The target is a DUF4258 domain-containing protein from Algoriphagus.

Target sequence: MNQKAFEKIRKIAFNALEPVDRESLTESWEDAVVKESENQFLVTFKTFEDLIKGPLTVLIDKKTKEVLMIQPRG

Starting antibody Fv, numbered sequentially along each chain: VH: EVQLVESGGGLVQPGGSLRLSCAASGFTLSKYDMHWVRQAPGKGLEWVAYITATGRTTSYADSVKGRFTISADTSKNTAYLQMNSLRAEDTAVYYCARELSRYYGALDYWGQGTLVTVSS VL: DIQMTQSPSSLSASVGDRVTITCRASQSINNDLAWYQQKPGKAPKLLIYSASRLQSGVPSRFSGSRSGTDFTLTISSLQPEDFATYYCQQSLDLNYTFGQGTKVEIK

Structure prediction before any mutation:
């Protein structure tokens, strides 16, 4: 997967966040970490609540680009 | 009051170049993603280009890739569209638009548009 | 690229009618869909964002809904100022796409 494809995946994940979570980001969505598994992308954003709530991660189906869930925090 | 004012349109021959400007007021350009959208006479809307608030990411419609460049100058609170290798099918009114912050990809403020005519 | 197929291309209606306009996405776009109204010689005006959320200042007779990849704009009771062309627009990733538009005309 090339660099531009990860940009799209980061954007899809960012667009899935609720407004309150978007406001909690400490970096641009462009800096989100993308991990790739066999069937999914895991997109992790840094927030000012990470020490209390854990990381903010969005799961995306690799084939369909559908947002599968936002991982529970805590 | 949020306002976007496009300028730089005009008549140009095929193969020519133009630079469009989008002067923003009432908000800080560097906090919003900015878009260009065009509309050929009597036709529908066509998305052209987008630049993120940070200026780090740009994206283009396939029809303009390699010919058009979106950019922003935050010191002038102005976005630009450099259009090279213009073709007759690029003839359109060009709008700049601001993406609604925090509410996904919707364009909440638009300029009045500037006409680009590409003709021999 | 994600294609947005809008229907109908045009319709004629009377003041007071319930009007529905549909956009179908060629793939899943989640709720990343907006609706715009455009009158001749004017820039488009945002009506609905995130598929179903009403933009500030837009009358409550406008509403949006989603069923899978089908998105609907509804005008519950058409008013004289609602005769215009309506566009849907997807914003799933970095590549944005408009539907071809639906012209709503007075009957």
């Amino acid at each position: 997967m090339n660099q531009k494809a990860f940009e799209k995946i980061r954007k899809i994940a960012f667009n899935a966040l609720e407004p309150v979570d978007r406001e909690s980001l400490t970096e641009s969505w462009e800096d989100a970490v993308v991990k790739e598994s066999e069937n999914q992308f895991l997109v992790t954003f840094k927030t000012f609540e990470d020490l209390i709530k854990g990381p903010l991660t969005v799961l995306i189906d690799k084939k369909t680009k559908e947002v599968l869930m936002i991982q529970p925090r805590g | 009051e949020v306002q976007l004012v496009e300028s730089g349109g005009g008549l140009v021959q095929p193969g020519g170049s133009l630079r469009l400007s989008c002067a923003a007021s009432g908000f800080t350009l560097s906090k919003y993603d900015m878009h260009w959208v065009r509309q050929a006479p009597g036709k529908g809307l066509e998305w052209v280009a987008y630049i993120t608030a940070t200026g780090r990411t740009t994206s283009y419609a396939d029809s303009v890739k390699g010919r058009f460049t979106i950019s922003a100058d935050t010191s002038k609170n102005t976005a630009y569209l450099q259009m090279n290798s213009l073709r007759a099918e690029d003839t359109a009114v060009y709008y700049c638009a601001r993406e609604l912050s925090r509410y996904y990809g919707a364009l909440d403020y638009w300029g009045q548009g500037t006409l680009v005519t590409v003709s021999s | 690229d994600i294609q947005m197929t809008q229907s109908p291309s045009s319709l004629s209606a009377s003041v007071g009618d319930r009007v529905t306009i549909t956009c179908r996405a060629s793939q899943s776009i989640n709720n990343d869909l907006a609706w715009y109204q455009q009158k001749p010689g004017k820039a488009p005006k945002l009506l609905i964002y995130s598929a179903s959320r009403l933009q500030s200042g837009v009358p409550s007779r406008f509403s949006g809904s989603r069923s899978g990849t089908d998105f609907t704009l509804t005008i519950s009771s058409l008013q004289p100022e609602d005769f215009a062309t309506y566009y849907c627009q997807q914003s799933l990733d970095l590549n944005y796409t408009f539907g071809q538009g639906t012209k709503v005309e007075i009957k």

Every structure here is a computed model, and every binding outcome is a prediction drawn from such models rather than a measurement.

The first candidate changes H:Thr52→Ser and H:Tyr104→Ile (H: and L: mark the binder's heavy and light chains; unprefixed residues are the target's). The calculation favors it over the starting design. In CDR-H2, serine keeps threonine's hydrogen bond to Glu30 while giving up the packing against it. In CDR-H3, isoleucine rests against Arg22, as tyrosine did, and also against Asn15. Salt bridges appear elsewhere, from H:Asp33 and H:Glu99 to Lys11 and from L:Arg66 to Glu66. The smaller side chains may let the surfaces settle together, though neither change can be credited alone. This candidate becomes the parent sequence.

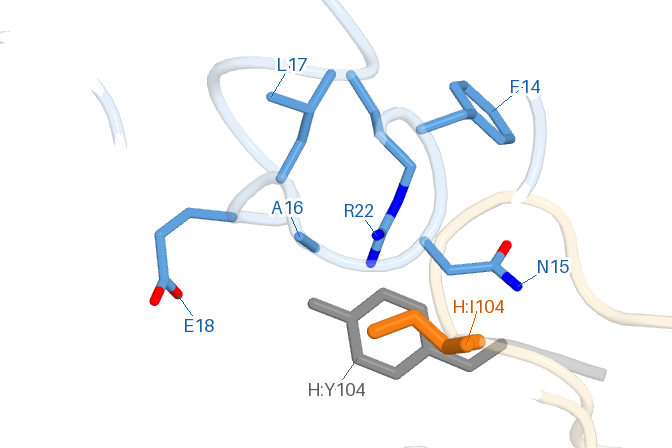
H:Tyr104→Ile beside Phe14, Asn15 and Arg22, with the old side chain gray, the new one orange and target residues blue. Each close-up shows one of several predicted models, with close polar atoms joined by dashes; only those that persist from model to model count as bonds in the text.

L:Asn30→Met, in CDR-L1, is disfavored relative to that parent. Asparagine lies against Glu66 and Val67 in a target loop and hydrogen-bonds to the Val67 backbone. Methionine only grazes Val67, while the L:Arg66 salt bridge and the packing of L:Asp93 on Lys8 disappear. Exposed backbone probably suits a short amide better than a long nonpolar chain.

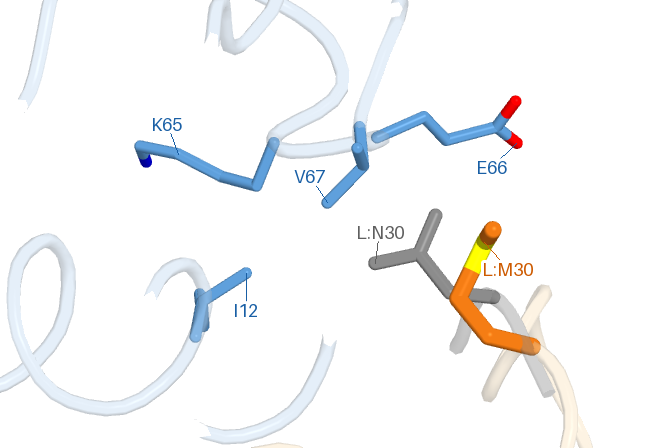
L:Asn30→Met with Ile12, Lys65, Glu66 and Val67.

The next candidate pairs H:Ser52→His with L:Leu94→Tyr, and the calculation strongly disfavors it. In the parent sequence, the serine hydrogen-bonds to Glu30, and the CDR-L3 leucine lies along a helix against Glu7, Lys8 and Lys11. The candidate yields no reliable binding arrangement, so its contacts cannot be read. Either ring might crowd its site.

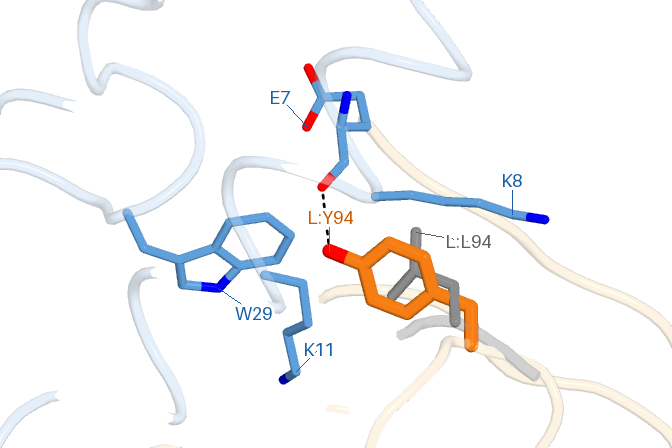
L:Leu94→Tyr with Glu7, Lys8, Lys11 and Trp29.

H:Thr57→Leu together with H:Ile104→Tyr is disfavored by a wide margin. The CDR-H2 threonine packs against Trp29 and hydrogen-bonds to Glu30 through both its backbone and its side chain. Leucine touches Trp29 and Glu7 but makes neither bond. The restored tyrosine keeps the packing on Asn15 and Arg22 and adds hydrogen bonds to the Ala16 and Leu17 backbone. Meanwhile, L:Leu92 loses its backbone bond to Asn15, and L:Asp93 leaves Ile12. Weaker anchoring of Glu30 is a plausible cost, although the tyrosine may contribute.

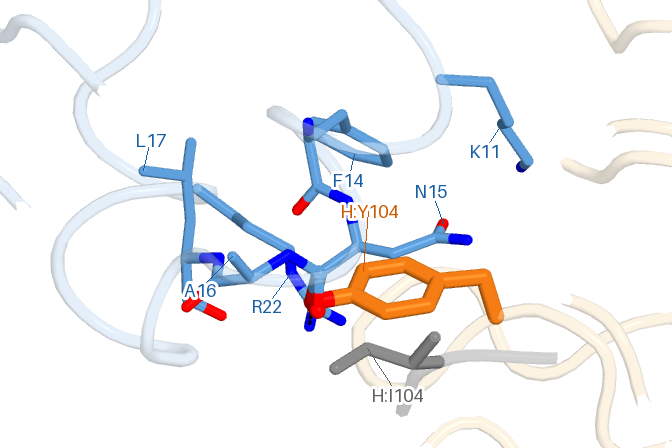
H:Ile104→Tyr with Asn15, Ala16, Leu17 and Arg22.

With H:Leu100→Asp, in CDR-H3, the calculation favors the candidate. Neither residue makes a lasting contact with the target, and the salt bridges from H:Asp33 to Lys11 and from H:Arg102 to Glu23 are actually lost. The contacts therefore do not explain the gain, and an effect on the loop's shape is only a conjecture. H:Asp100 joins the parent sequence.

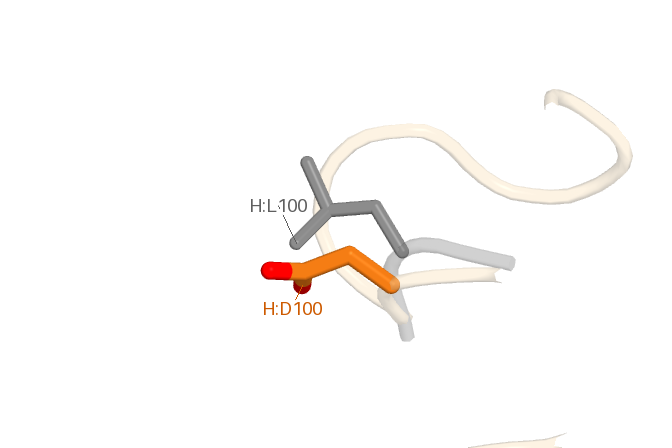
H:Leu100→Asp, with no target residue near enough to be drawn.

L:Asp93→Tyr, in CDR-L3, is strongly disfavored. Aspartate sits against Lys8 and Ile12 on the helix. Tyrosine keeps Ile12 but extends to Glu66 and Val67, hydrogen-bonding to the Val67 backbone as L:Asn30 loses its own bond there. Its neighbor L:Leu94 comes away from Glu7 and Lys8. The H:Asp33 salt bridge returns, and H:Tyr50 and L:Leu92 gain packing on Lys11 and Asn15, but these additions apparently cannot make up for unseating the loop from the helix.

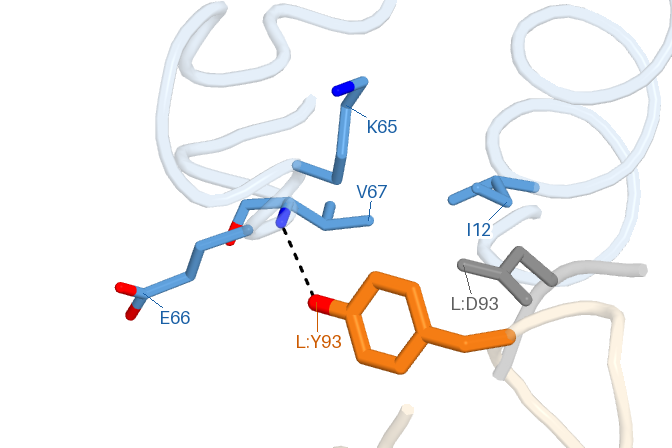
L:Asp93→Tyr with Ile12, Lys65, Glu66 and Val67, the old binder superimposed on the new pose.

A candidate carrying H:Asp33→Glu and L:Gln55→Leu is favored. In CDR-H1, aspartate only brushes Lys11. Glutamate, longer by a methylene group, forms a salt bridge with it and a hydrogen bond to Trp29. Position L:55, in CDR-L2, makes no sustained target contact with either side chain. The added reach of the carboxylate is the likelier explanation, though the changes are not tested separately. Both pass into the parent sequence.

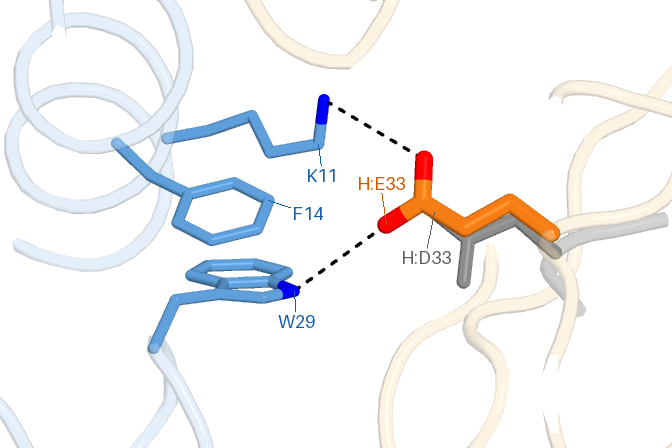
H:Asp33→Glu with Lys11, Phe14 and Trp29.

For H:Arg56→Ser, in CDR-H2, the calculation strongly disfavors the change. Arginine lies across Glu30 and forms a salt bridge with Asp31, offering both length and positive charge to this acidic patch. Serine hydrogen-bonds to Glu30 but supplies neither. H:Thr57 and L:Leu94 also lose their packing on Trp29, and L:Leu92 its backbone bond to Asn15, which suggests that the arginine helps position the wider interface.

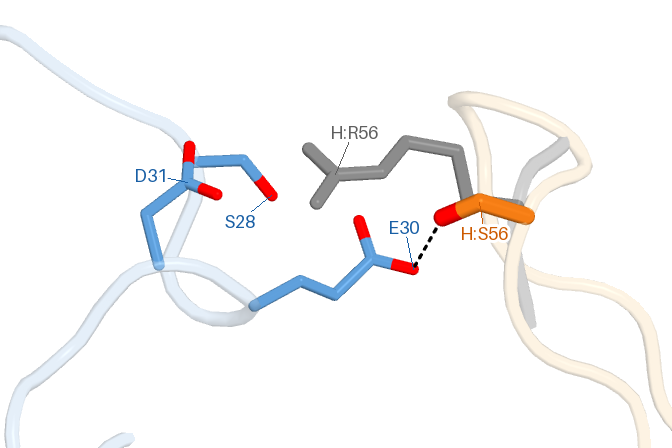
H:Arg56→Ser with Ser28, Glu30 and Asp31.

Combining H:Ser101→Arg with L:Leu92→Ile gives a disfavored candidate. The backbone hydrogen bonds from these positions, to Arg22 and Asn15 respectively, both survive. The new CDR-H3 arginine adds packing on Phe14, whereas isoleucine in CDR-L3 loses leucine's contact with Ile12. Branching nearer the backbone may spoil that hydrophobic fit, or the added positive charge may sit poorly near Arg22. The pair cannot distinguish these explanations.

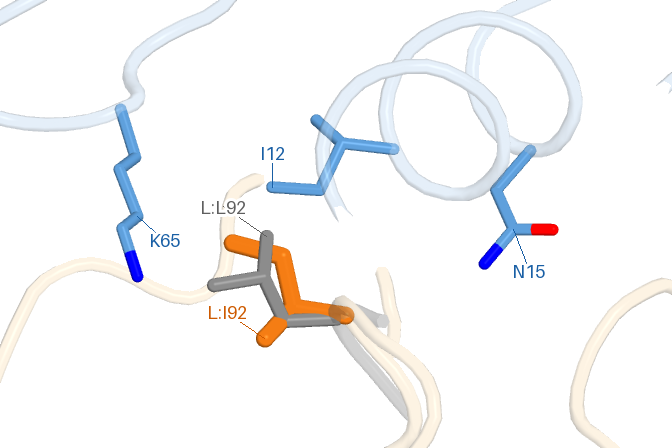
L:Leu92→Ile with Ile12, Asn15 and Lys65.

The calculation disfavors L:Asp32→Ser combined with L:Tyr96→Lys. The original residues, in CDR-L1 and CDR-L3, lightly touch Asn15 and Lys11 respectively, and neither replacement keeps a stable target contact. H:Ser101 gains packing on Phe14, and CDR-L1 adds contacts with Thr64 and the Lys65 backbone. However, H:Thr57 leaves Trp29, and H:Ile104 leaves Phe14 and Asn15. Residues with little direct contact may thus still support their neighbors' fit.

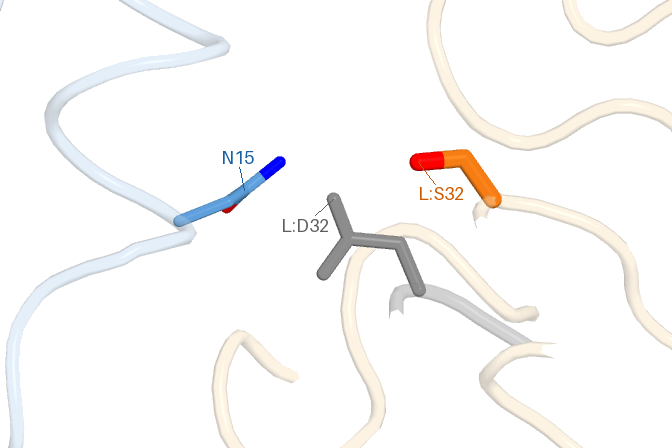
L:Asp32→Ser beside Asn15.

L:Ser28→Asn, in CDR-L1, is neither appreciably favored nor disfavored. Serine skims Thr64 and Glu66, while asparagine packs against Glu66 without adding a hydrogen bond. This edge of the interface seems to accept either small polar residue, and the parent sequence keeps serine.

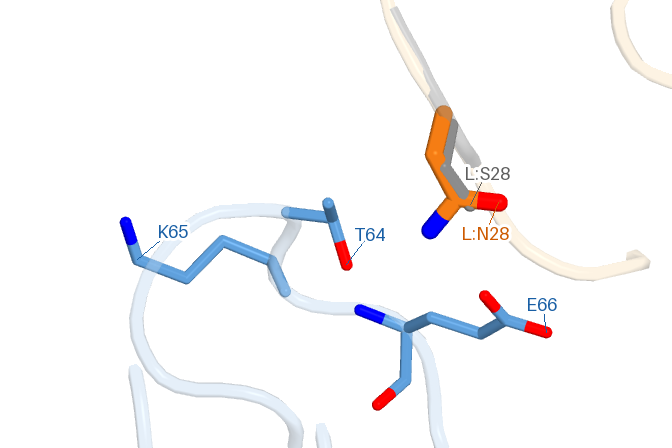
L:Ser28→Asn with Thr64, Lys65 and Glu66.

The change L:Asp93→Asn is disfavored by the calculation. Both residues pack against Lys8 and Ile12, so the contacts alone do not account for the difference. Because the side chains are nearly the same shape, the negative charge may matter in this lysine-rich neighborhood, even without a direct salt bridge.

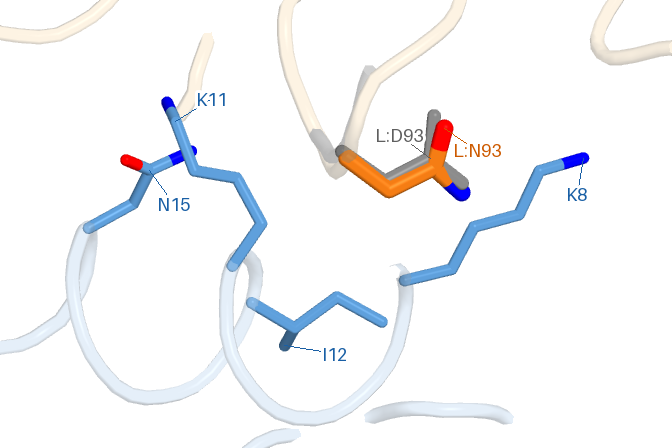
L:Asp93→Asn with Lys8, Lys11, Ile12 and Asn15.

L:Asp93→Glu leaves the candidate strongly disfavored. Glutamate keeps the charge and the Ile12 contact but turns from Lys8 to form a salt bridge with Lys65. New hydrogen bonds link L:Gln27 to the Thr64 backbone, the L:Leu94 backbone to Lys8, and L:Tyr96 to Asn15. Yet L:Leu92 loses its bond to Asn15, and L:Leu94 no longer packs on Glu7 or Lys8, the same loss seen with tyrosine at L:93. Charge appears insufficient here unless the side chain is also short.

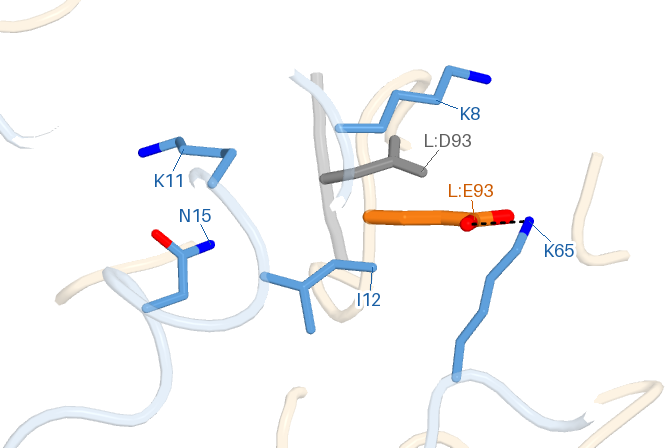
L:Asp93→Glu with Lys8, Ile12, Asn15 and Lys65.

L:Asp93→Tyr is now tested on the parent sequence containing H:Glu33 and L:Leu55, and the calculation disfavors it heavily. Where aspartate nestles against Lys8 and Ile12, this candidate has no trustworthy modeled arrangement to inspect. The result agrees with the inference that this site suits a compact acid.

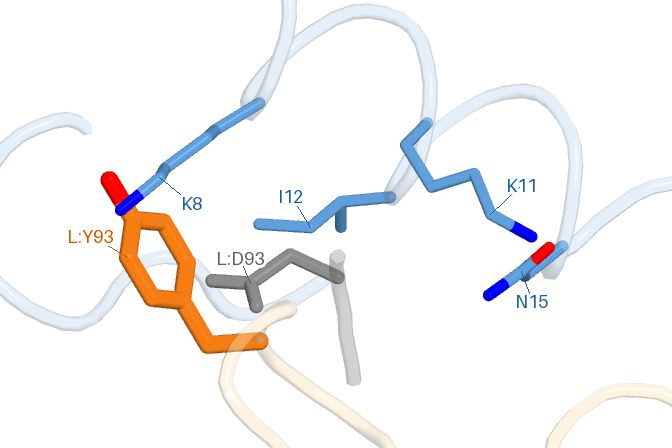
L:Asp93→Tyr with Lys8, Lys11, Ile12 and Asn15.

Together, H:Glu33→Tyr and H:Arg56→Lys are strongly disfavored. Tyrosine keeps the hydrogen bond to Trp29 and packs against Trp29 and Lys11, but cannot form glutamate's salt bridge. Lysine reproduces arginine's packing on Glu30 and salt bridge with Asp31. Elsewhere, L:Ser28 gains a hydrogen bond to Glu66, and L:Leu94 loses contact with Trp29. Removing the charged partner of Lys11 is the more evident cost, but this pair does not show that lysine is harmless at H:56.

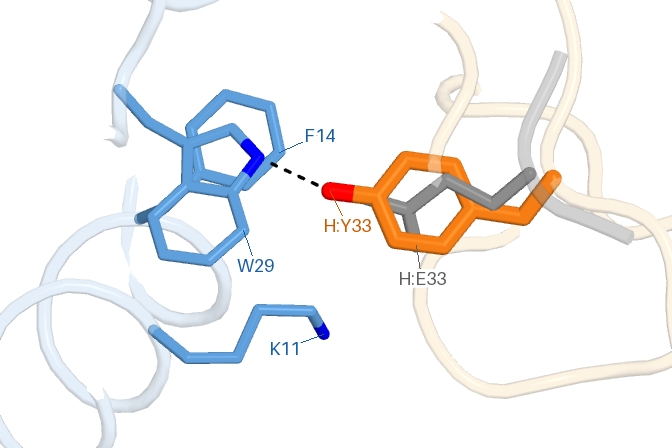
H:Glu33→Tyr with Lys11, Phe14 and Trp29.

The candidate with H:Arg102→Tyr and L:Tyr96→Lys is disfavored. In CDR-H3, a faint contact with Pro19 gives way to an equally faint one with Arg22, while the new lysine loses tyrosine's light touch on Lys11. H:Ser101 gains packing on Phe14, but H:Thr57 leaves Trp29, and H:Ile104 leaves Phe14 and Arg22. Much of this pattern also appears in the earlier candidate with L:Lys96. That points to the shared change, perhaps through repulsion from Lys11, although it is never tested alone.

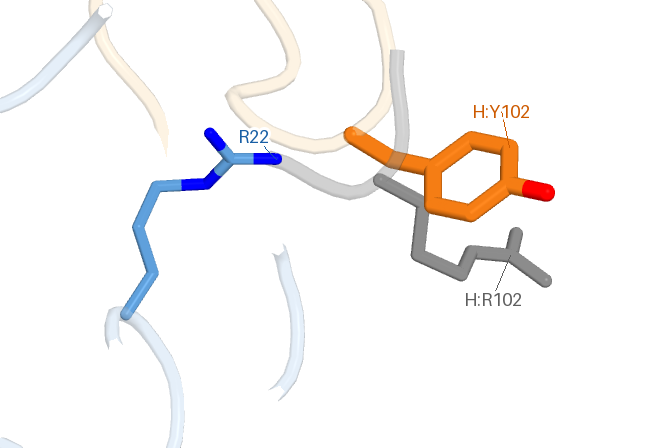
H:Arg102→Tyr beside Arg22.

The best design overall carries H:Asp33→Glu, H:Thr52→Ser, H:Leu100→Asp, H:Tyr104→Ile and L:Gln55→Leu. The calculation favors it strongly over the starting design and models its interface with confidence.

Final sequence: VH: EVQLVESGGGLVQPGGSLRLSCAASGFTLSKYEMHWVRQAPGKGLEWVAYISATGRTTSYADSVKGRFTISADTSKNTAYLQMNSLRAEDTAVYYCAREDSRYIGALDYWGQGTLVTVSS VL: DIQMTQSPSSLSASVGDRVTITCRASQSINNDLAWYQQKPGKAPKLLIYSASRLLSGVPSRFSGSRSGTDFTLTISSLQPEDFATYYCQQSLDLNYTFGQGTKVEIK

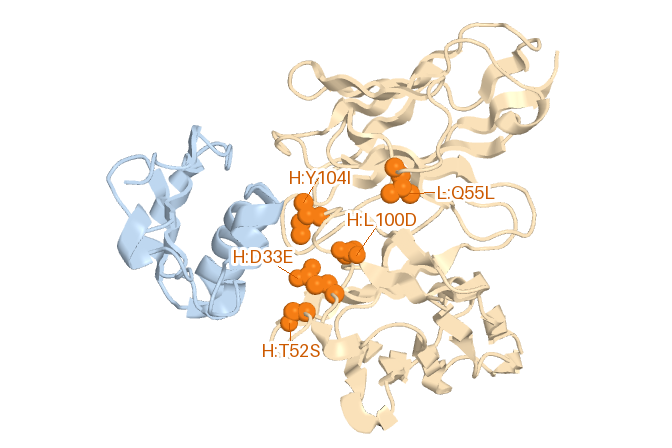
The whole final complex, with the target pale blue, the binder pale orange and side chains that differ from the start as orange spheres.

Against this target, the predictions favor charged and polar side chains of suitable length, supported by aliphatic packing. Lys11 is best met by an acid long enough to reach it, H:Glu33, which also hydrogen-bonds to Trp29, with H:Tyr50 packing alongside the lysine. The acidic Glu30–Asp31 patch takes small hydroxyl-bearing residues at H:52, H:54 and H:57 and a long cation, preferably arginine, at H:56.

Along the helix from Glu7 to Asn15, the favored arrangement is a short acid, L:Asp93, between L:Leu92 and L:Leu94. H:Ile104 covers Phe14, Asn15 and Arg22, and the L:Asn30 amide meets the Val67 backbone. Main-chain hydrogen bonds from L:Ser91 and L:Leu92 to Asn15, and from H:Ser101 to Arg22, complete the interface.

The predictions argue against lengthening or neutralizing L:Asp93, trading H:Arg56 for a short neutral residue, and putting a nonpolar chain at L:30. Paired changes also suggest avoiding rings at H:33, H:52 and L:94, leucine at H:57 and lysine at L:96. A new salt bridge or hydrogen bond is unlikely to improve predicted binding if it displaces the packing that seats the binder on the helix and on Trp29.